The target is the iron-sulfur cluster assembly protein CyaY from Escherichia coli.

Target sequence: MNDSEFHRLADQLWLTIEERLDDWDGDSDIDCEINGGVLTITFENGSKIIINRQEPLHQVWLATKQGGYHFDLKGDEWICDRSGETFWDLLEQAATQQAGETVSFR

Starting antibody Fv, with each chain numbered sequentially: VH: QVQLQQSGPRLVRPSQTLSLTCAISGDSVNSLFSLWSWIRQSPSRGLEWLGRTGYLGLWDNKYAVSVESRITVNPDTSRNQFTLQLNSVTPEDTALYYCARTAFLYMADGGFDYWGQGTLVTVSS VL: QSALTQPASVSGSPGQSITISCTGTSSDIGGGNYVHWYQQHPDKAPKVLLYENSRRASGVSSRFSGSKSGNTASLTISGLQAEDQADYHCQSGAGIDNIVFGGGTKLTVL

Here is the predicted structure of the unmutated complex.
Amino acid sequence: MNDSEFHRLADQLWLTIEERLDDWDGDSDIDCEINGGVLTITFENGSKIIINRQEPLHQVWLATKQGGYHFDLKGDEWICDRSGETFWDLLEQAATQQAGETVSFR
Amino acid sequence: QVQLQQSGPRLVRPSQTLSLTCAISGDSVNSLFSLWSWIRQSPSRGLEWLGRTGYLGLWDNKYAVSVESRITVNPDTSRNQFTLQLNSVTPEDTALYYCARTAFLYMADGGFDYWGQGTLVTVSS
Amino acid sequence: QSALTQPASVSGSPGQSITISCTGTSSDIGGGNYVHWYQQHPDKAPKVLLYENSRRASGVSSRFSGSKSGNTASLTISGLQAEDQADYHCQSGAGIDNIVFGGGTKLTVL
Repeated sequence: MNDSEFHRLADQLWLTIEERLDDWDGDSDIDCEINGGVLTITFENGSKIIINRQEPLHQVWLATKQGGYHFDLKGDEWICDRSGETFWDLLEQAATQQAGETVSFR
Repeated sequence: QVQLQQSGPRLVRPSQTLSLTCAISGDSVNSLFSLWSWIRQSPSRGLEWLGRTGYLGLWDNKYAVSVESRITVNPDTSRNQFTLQLNSVTPEDTALYYCARTAFLYMADGGFDYWGQGTLVTVSS
Repeated sequence: QSALTQPASVSGSPGQSITISCTGTSSDIGGGNYVHWYQQHPDKAPKVLLYENSRRASGVSSRFSGSKSGNTASLTISGLQAEDQADYHCQSGAGIDNIVFGGGTKLTVL
């Protein structure tokens, strides 16, 4: 995977998250903001999730209250390089915990 | 470049409170997802993580179970530092104390990329 | 909180390769958690050597490499040099908390 392909695939990921949160209709407020390529999710209790890209590594990085995770693209899924879990599973788990209600992006 | 500079007394009497300070330069104690830890080292227990403070959108503190009833770690944004308070010390708390940073947005989930110089604290009558 | 198991000491001659093991459990290394390695010279603070199993910190020689399999992580030092004589600590844990260190390994260069 070259740098241009990584940028395109990461941009798709960012857009999916932003669109899902723009349409968010749950009981608690969830805000999404993108600045300088960094996606920040802010929950009603003030806690945050940060999603960033590490271009030299072609990785997506996820920082949550439960931990930090780094993802490689394997086939068509972003897979955590330490746990083997998918990006969507880990994001949904952390977002659900921090929101206090079920949050889904799929 | 990040630097961590420690200060505090080196001799503490049993039952008193051990207090140490770690001053930060090159980073901010309230940087989002930077964690600021205290770790001690003794010949009998090696390196032992004690606890940390961190700004995750709100201030979040976590402590090792072994000391959680006696420890407090506090940030001080106005002085750009963080502190350790360990209450009711005994001679078993004699150790070399370090402060350390985790910046898991950039390097290591759970790792310590910068360390203070160390403070040897002796707990003795 | 459980400690990771390292050999107490390892020795080697200049130019040789040596490996230091770090063994944990399913609650740390075996649970899909990163392993970090620190080098500590006498009377100095630990310095991060490898992070996230195998990534070298800035300025660290390519002679240092790391790997992880199951419950065990390994630090390998190739082309051993006198300045490699130090204590080496492994560290793991679950997420941003539950930090555990190994007991440390004293490397002697003969």

All structures and effects on binding here are computational predictions, not measurements.

The first mutant, heavy-chain D60→E + F104→T + Y106→F, makes the modelled interaction much weaker than in the starting design, which stays as the template. Heavy-chain E60 gains a salt bridge to target K65, and heavy-chain F106 settles against target Q54 and W61, while heavy-chain T104 only grazes target A63. However, the pose shifts, and heavy-chain F33 loses its packing against target K48, I50 and A63. That loss plausibly outweighs the gains.

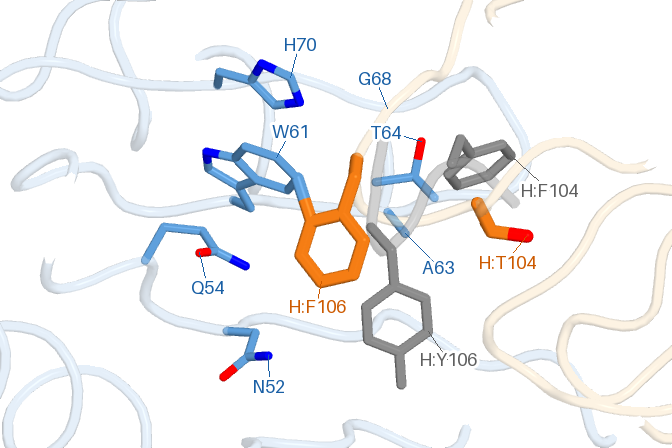
Heavy-chain Y106→F + F104→T near target Q54, W61, A63 and H70, with old side chains gray, new ones orange and target residues blue. Here and below, any dashes link polar atoms that lie close in one sampled model; a bond that most other predictions lack is treated as absent in the text.

With heavy-chain F33→H + light-chain G32→A + I96→Q, the modelled interaction again gets much weaker. Heavy-chain F33 lies across target K48, I50, A63 and T64, whereas the smaller, more polar histidine makes no lasting contact. Light-chain A32 adds a backbone hydrogen bond to target R82, and light-chain Q96 stays peripheral. The lost phenylalanine packing is the likeliest cause, though it is not tested alone.

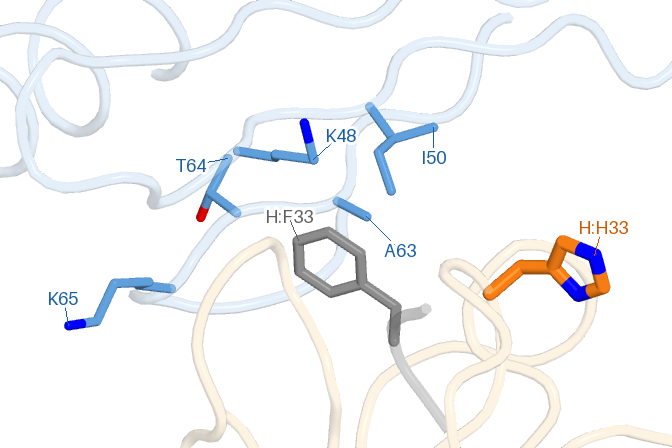
Heavy-chain F33→H beside target K48, I50, A63, T64 and K65.

Heavy-chain G57→Q + M107→F + light-chain I96→Y weakens the modelled interaction sharply. In the template, heavy-chain G57 skims target G46, S47 and K48, light-chain I96 skims target K65 to G67, and heavy-chain M107 has no regular partner. Each replacement adds bulk, so crowding is possible, but the mutant cannot be placed reliably enough to tell.

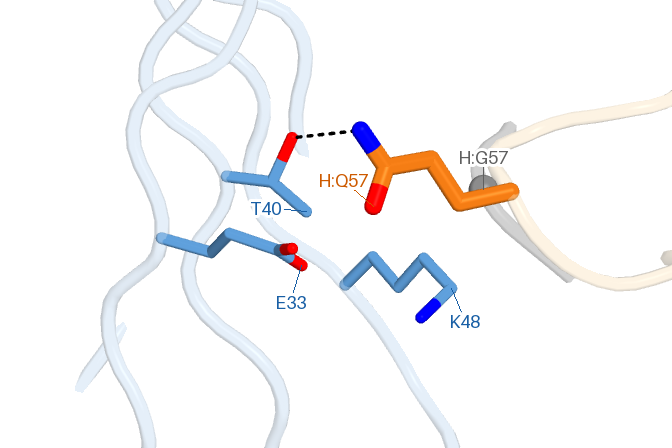
Heavy-chain G57→Q with target E33, T40 and K48, the template superimposed on the mutant's pose.

Heavy-chain L105→N leaves the modelled interaction essentially unchanged, and it is not kept. The leucine rests on target I50, a contact the asparagine gives up. Meanwhile heavy-chain M107 moves onto target I50, and heavy-chain F104 meets target Q54 and W61. Hydrophobic neighbours in the CDR-H3 loop appear able to cover for the missing leucine.

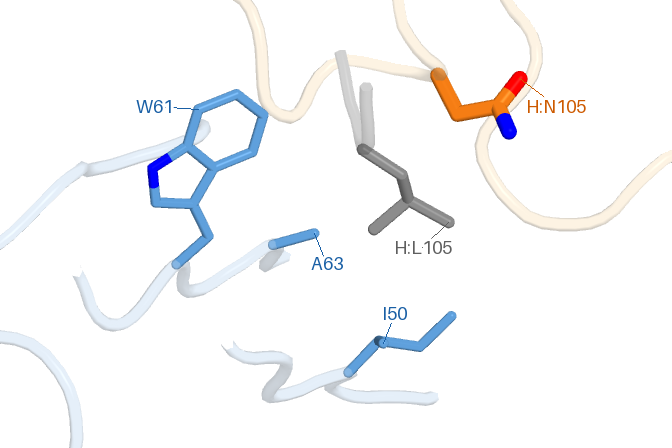
Heavy-chain L105→N near target I50, W61 and A63.

A much weaker modelled interaction follows from heavy-chain F33→E + D60→R + L105→V. The mutations put a charge in place of the ring covering target I50 and A63, shorten a leucine that also lies on target I50, and bring a positive side chain near target K65. All are chemically suspect, but the resulting pose is too uncertain to separate them.

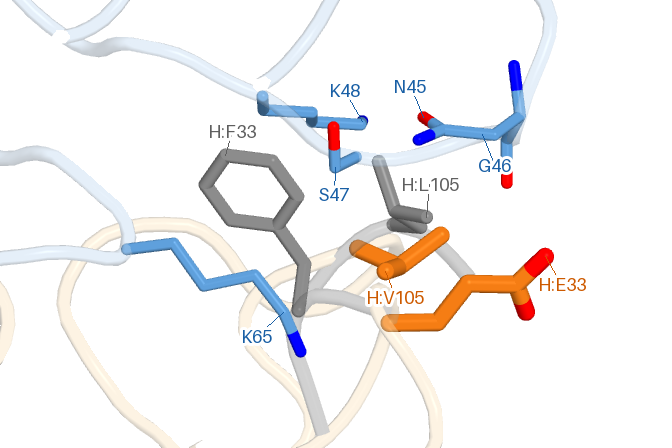
Heavy-chain F33→E + L105→V with target N45 to K48 and K65, the template overlaid on the mutant's pose.

For heavy-chain D60→S + A103→S + Y106→F, the modelled interaction is weaker. Heavy-chain S60 drops a faint contact with target K65, heavy-chain position 103 stays unengaged, and heavy-chain F106 brushes target W61 as the tyrosine does. Removing a negative charge near a lysine may matter, but these small changes do not clearly explain the result.

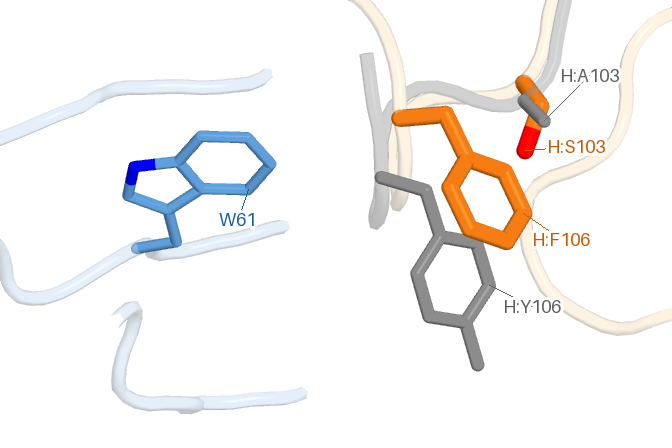
Heavy-chain Y106→F + A103→S shown with target W61.

Heavy-chain Y106→K makes the modelled interaction slightly stronger, and this mutant becomes the template. Both tyrosine and lysine make only glancing contact with target W61, so the contacts do not account for the gain. An aromatic ring seems unnecessary at this CDR-H3 position.

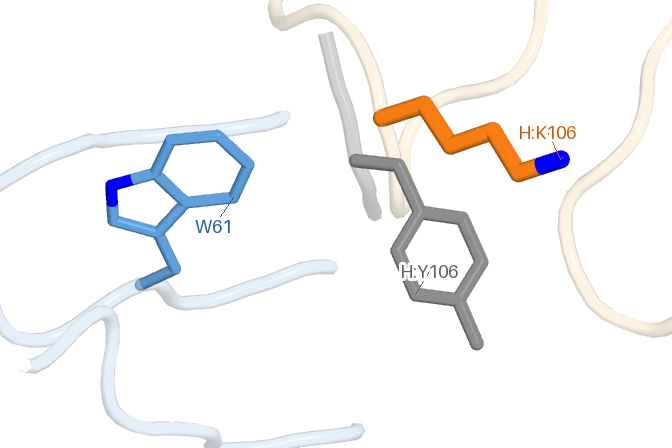
Heavy-chain Y106→K beside target W61.

Light-chain R55→K probably weakens the modelled interaction, so the arginine stays. Although it forms a salt bridge with target D81 in the starting design, in the current template it just brushes target L57 and Q59. The lysine is similarly loose near target Q59, H70 and D81. Elsewhere, heavy-chain L105 leaves target I50 while other packing appears, so no clear cause emerges.

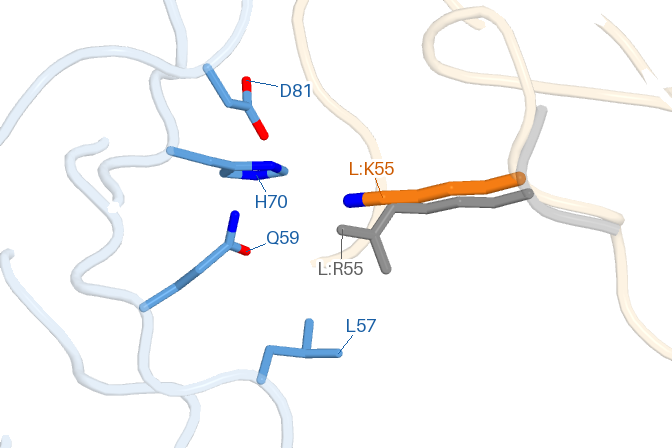
Light-chain R55→K among target L57, Q59, H70 and D81.

The mutation heavy-chain L56→E gives a weaker modelled interaction. Its backbone hydrogen bond with target K48 survives, and packing against target K65 gives way to a salt bridge. But heavy-chain L58 leaves target S47, and heavy-chain D109 loses its hydrogen bond to the backbone of target G68. Lysine has a long nonpolar stem as well as a charged tip, and from this position covering the stem may be worth more than pairing the charge.

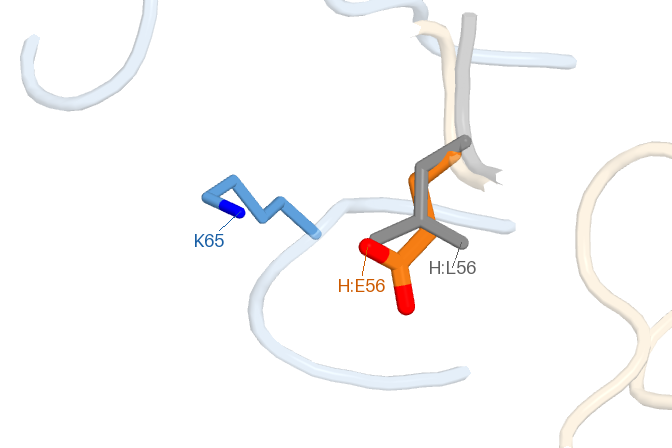
Heavy-chain L56→E next to target K65.

With light-chain Y34→N alone, the modelled interaction becomes far weaker. The tyrosine hydrogen-bonds to target H70 and D81 and lies against target R82; without it, the antibody finds no dependable pose. Asparagine can also form hydrogen bonds, so the reach and broad face of the tyrosine are probably what this site needs.

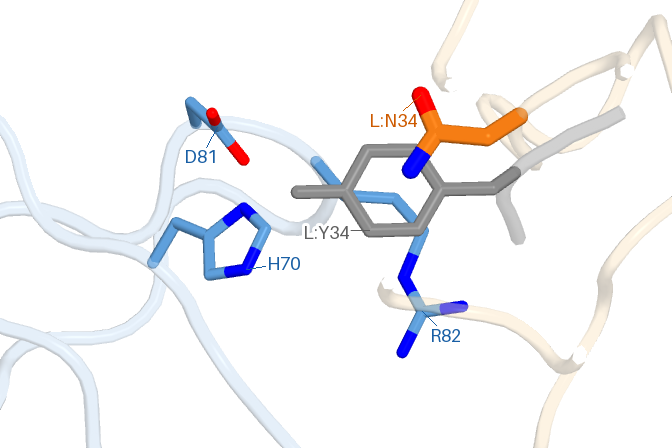
Light-chain Y34→N with target H70, D81 and R82.

Heavy-chain F33→V + L58→Q + light-chain Y34→W also greatly weakens the modelled interaction. Valine offers less surface to the patch around target I50, glutamine replaces a leucine resting on target N45 and S47, and tryptophan lacks the tyrosine hydroxyl suited to target H70 and D81. The predicted placement is unreliable, and any of these changes could be responsible.

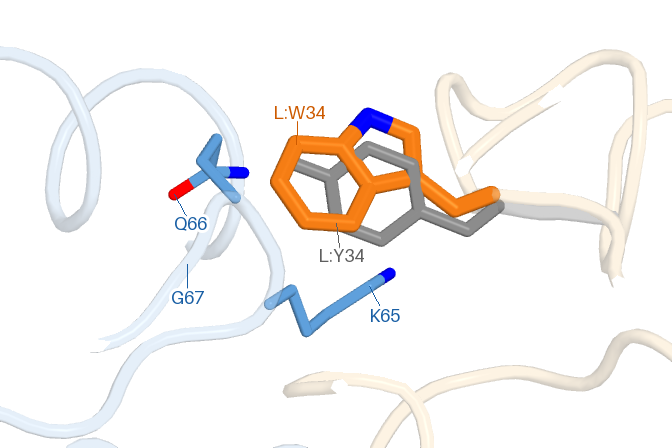
Light-chain Y34→W with target K65, Q66 and G67, the template aligned to the mutant's pose.

Under heavy-chain L32→M + light-chain E52→Q + R55→L, the modelled interaction gets weaker. The methionine keeps the leucine's packing against target K48 and I50, and light-chain Q52 turns a faint contact with target H70 into a hydrogen bond. Light-chain L55, however, disengages. Heavy-chain L105 also leaves target I50, and heavy-chain D109 loses its bond to target G68, so the cost may lie partly away from the mutated sites.

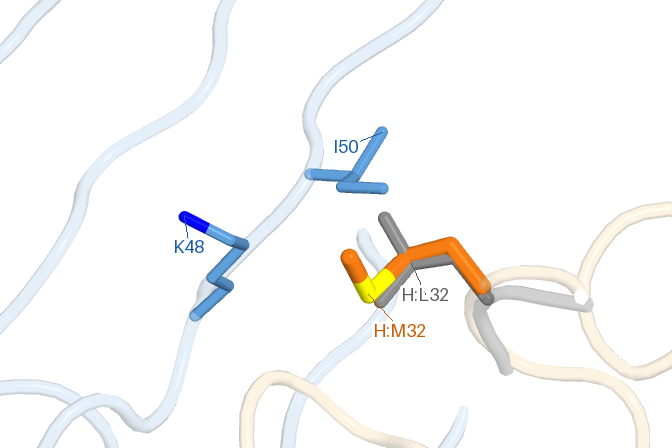
Heavy-chain L32→M beside target K48 and I50.

Heavy-chain L58→R + light-chain Y34→H + R55→W yields a far weaker modelled interaction. The antibody sits differently: heavy-chain R58 trades target N45 and S47 for a salt bridge with target E33, light-chain H34 moves to target Q66 and G67, and light-chain W55 leans on target R82. These contacts belong to another pose and apparently cannot replace the original ones, including the tyrosine's hydrogen bonds.

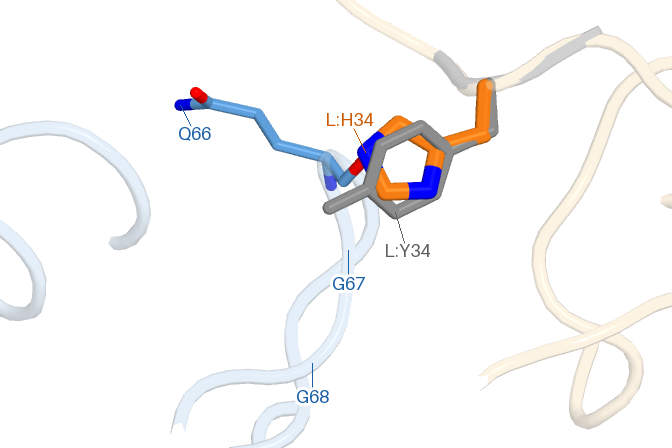
Light-chain Y34→H with target Q66, G67 and G68, the template superimposed on the mutant's pose.

With heavy-chain S34→N + L56→F + A108→S, the modelled interaction gets stronger, and all three mutations enter the template. Heavy-chain F56 keeps both the backbone hydrogen bond to target K48 and the packing against target K65. Neither heavy-chain N34 nor S108 makes a persistent contact. A broader nonpolar cover for the lysine would fit the earlier glutamate result, but the other two mutations could help by shaping their loops.

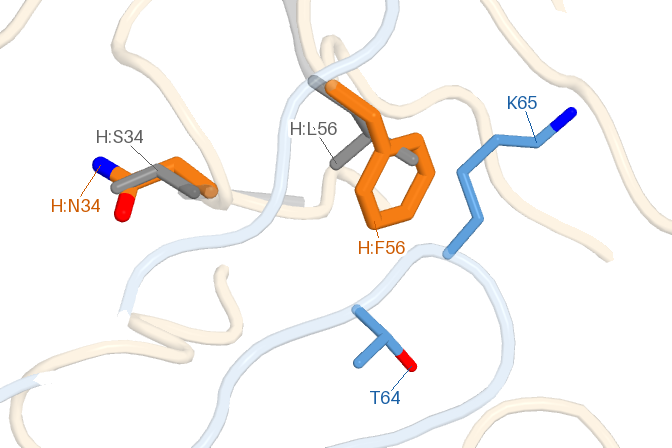
Heavy-chain L56→F + S34→N near target T64 and K65.

Heavy-chain F33→L + F56→S + L58→F leaves the modelled interaction much weaker than in this new template. It removes the rings lying on target I50 and K65 and adds one where leucine fits against target N45, S47 and K65. No trustworthy pose results. The placement of large side chains may matter as much as their hydrophobicity.

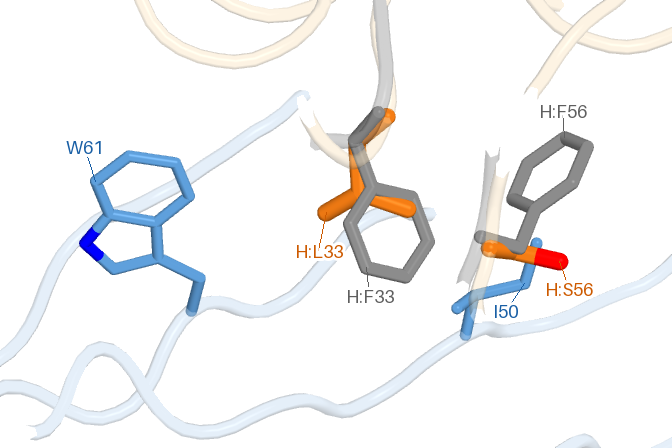
Heavy-chain F33→L + F56→S with target I50 and W61, the template overlaid on the mutant's pose.

Combining heavy-chain G57→W + light-chain R55→F + I96→Q weakens the modelled interaction severely. All three original residues touch the target only lightly, yet the mutant has no well-defined placement. Light contact need not mean spare room: glycine may allow a close approach to target G46 to K48, or a backbone turn that tryptophan disfavors.

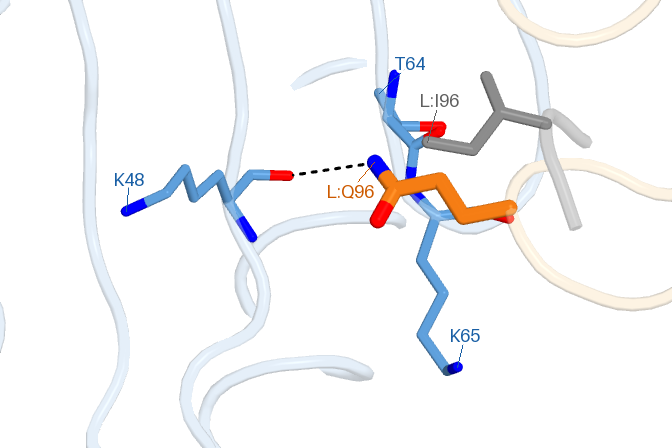
Light-chain I96→Q with target K48, T64 and K65, the template aligned to the mutant's pose.

For heavy-chain G57→H + L58→S + light-chain N33→Y, the modelled interaction is likewise far weaker. The glycine again gains bulk, the leucine against target N45 and S47 shrinks, and a large ring replaces an asparagine near target R82. The pose is too doubtful to interpret, although disruption of CDR-H2 would fit the other mutants at these heavy-chain positions.

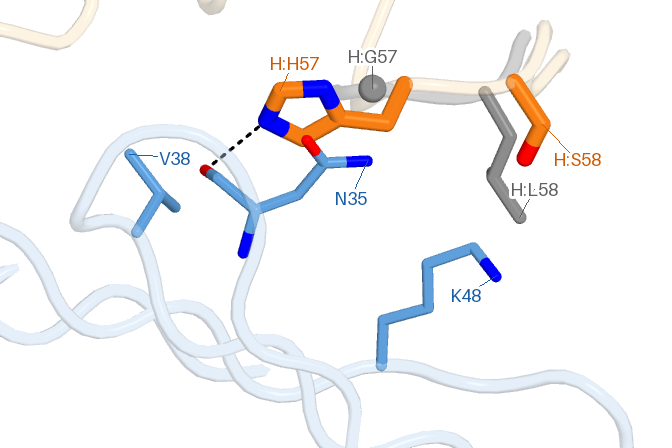
Heavy-chain L58→S + G57→H with target N35, V38 and K48, the template superimposed on the mutant's pose.

Heavy-chain A103→D + F104→I + light-chain G95→N strengthens the modelled interaction slightly, and the mutations are kept. Heavy-chain I104 packs against target G67, where phenylalanine covers both G67 and G68, and the other two new residues have no stable target partner. Heavy-chain F33 now reaches target I49, while heavy-chain L105 trades target I50 for W61 and a backbone hydrogen bond to target H70. The gain may come from this resettling.

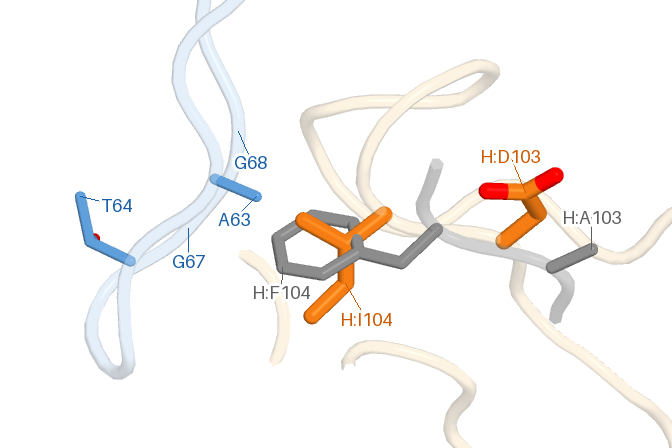
Heavy-chain F104→I + A103→D near target A63, T64, G67 and G68.

This mutant is the best design overall, with a confidently predicted interface and a modelled interaction far stronger than at the start. It carries heavy-chain S34→N + L56→F + A103→D + F104→I + Y106→K + A108→S + light-chain G95→N.

Final sequence: VH: QVQLQQSGPRLVRPSQTLSLTCAISGDSVNSLFNLWSWIRQSPSRGLEWLGRTGYFGLWDNKYAVSVESRITVNPDTSRNQFTLQLNSVTPEDTALYYCARTDILKMSDGGFDYWGQGTLVTVSS VL: QSALTQPASVSGSPGQSITISCTGTSSDIGGGNYVHWYQQHPDKAPKVLLYENSRRASGVSSRFSGSKSGNTASLTISGLQAEDQADYHCQSGANIDNIVFGGGTKLTVL

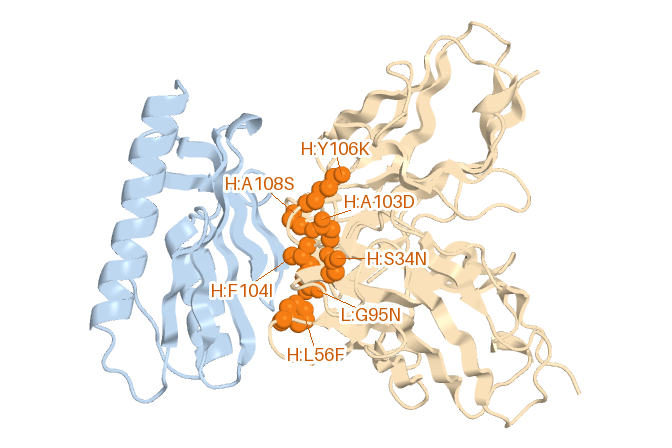
The whole final complex, with the target pale blue, the binder pale orange and side chains that differ from the start as orange spheres.

Against CyaY, the predictions favor nonpolar cover over the exposed strands. Heavy-chain L32 and F33 supply it around target K48 and I50, with the phenylalanine extending to target A63 and T64. In CDR-H2 they favor a large hydrophobic residue at heavy-chain position 56, lying on target K65 with its backbone bonded to target K48, followed by glycine and leucine. At the polar patch around target D81 and R82, they favor tyrosine at light-chain position 34, the preference most clearly shown by a single mutation.

CDR-H3 is more tolerant, accepting asparagine at heavy-chain position 105 and lysine at 106. In the final model, heavy-chain I104 and L105 cover target G67, W61 and A63, and heavy-chain S108 hydrogen-bonds to target G68 and R82. From CDR-H2, heavy-chain D60 pairs with the charge of target K65.

The predictions argue against trading light-chain Y34 for a short polar residue or placing glutamate at heavy-chain position 56. They also disfavor replacing heavy-chain F33, G57, L58 or D60, or light-chain I96, though that evidence comes only from combined mutations. Finally, they favor keeping the established packing and pose over gaining a salt bridge at their expense.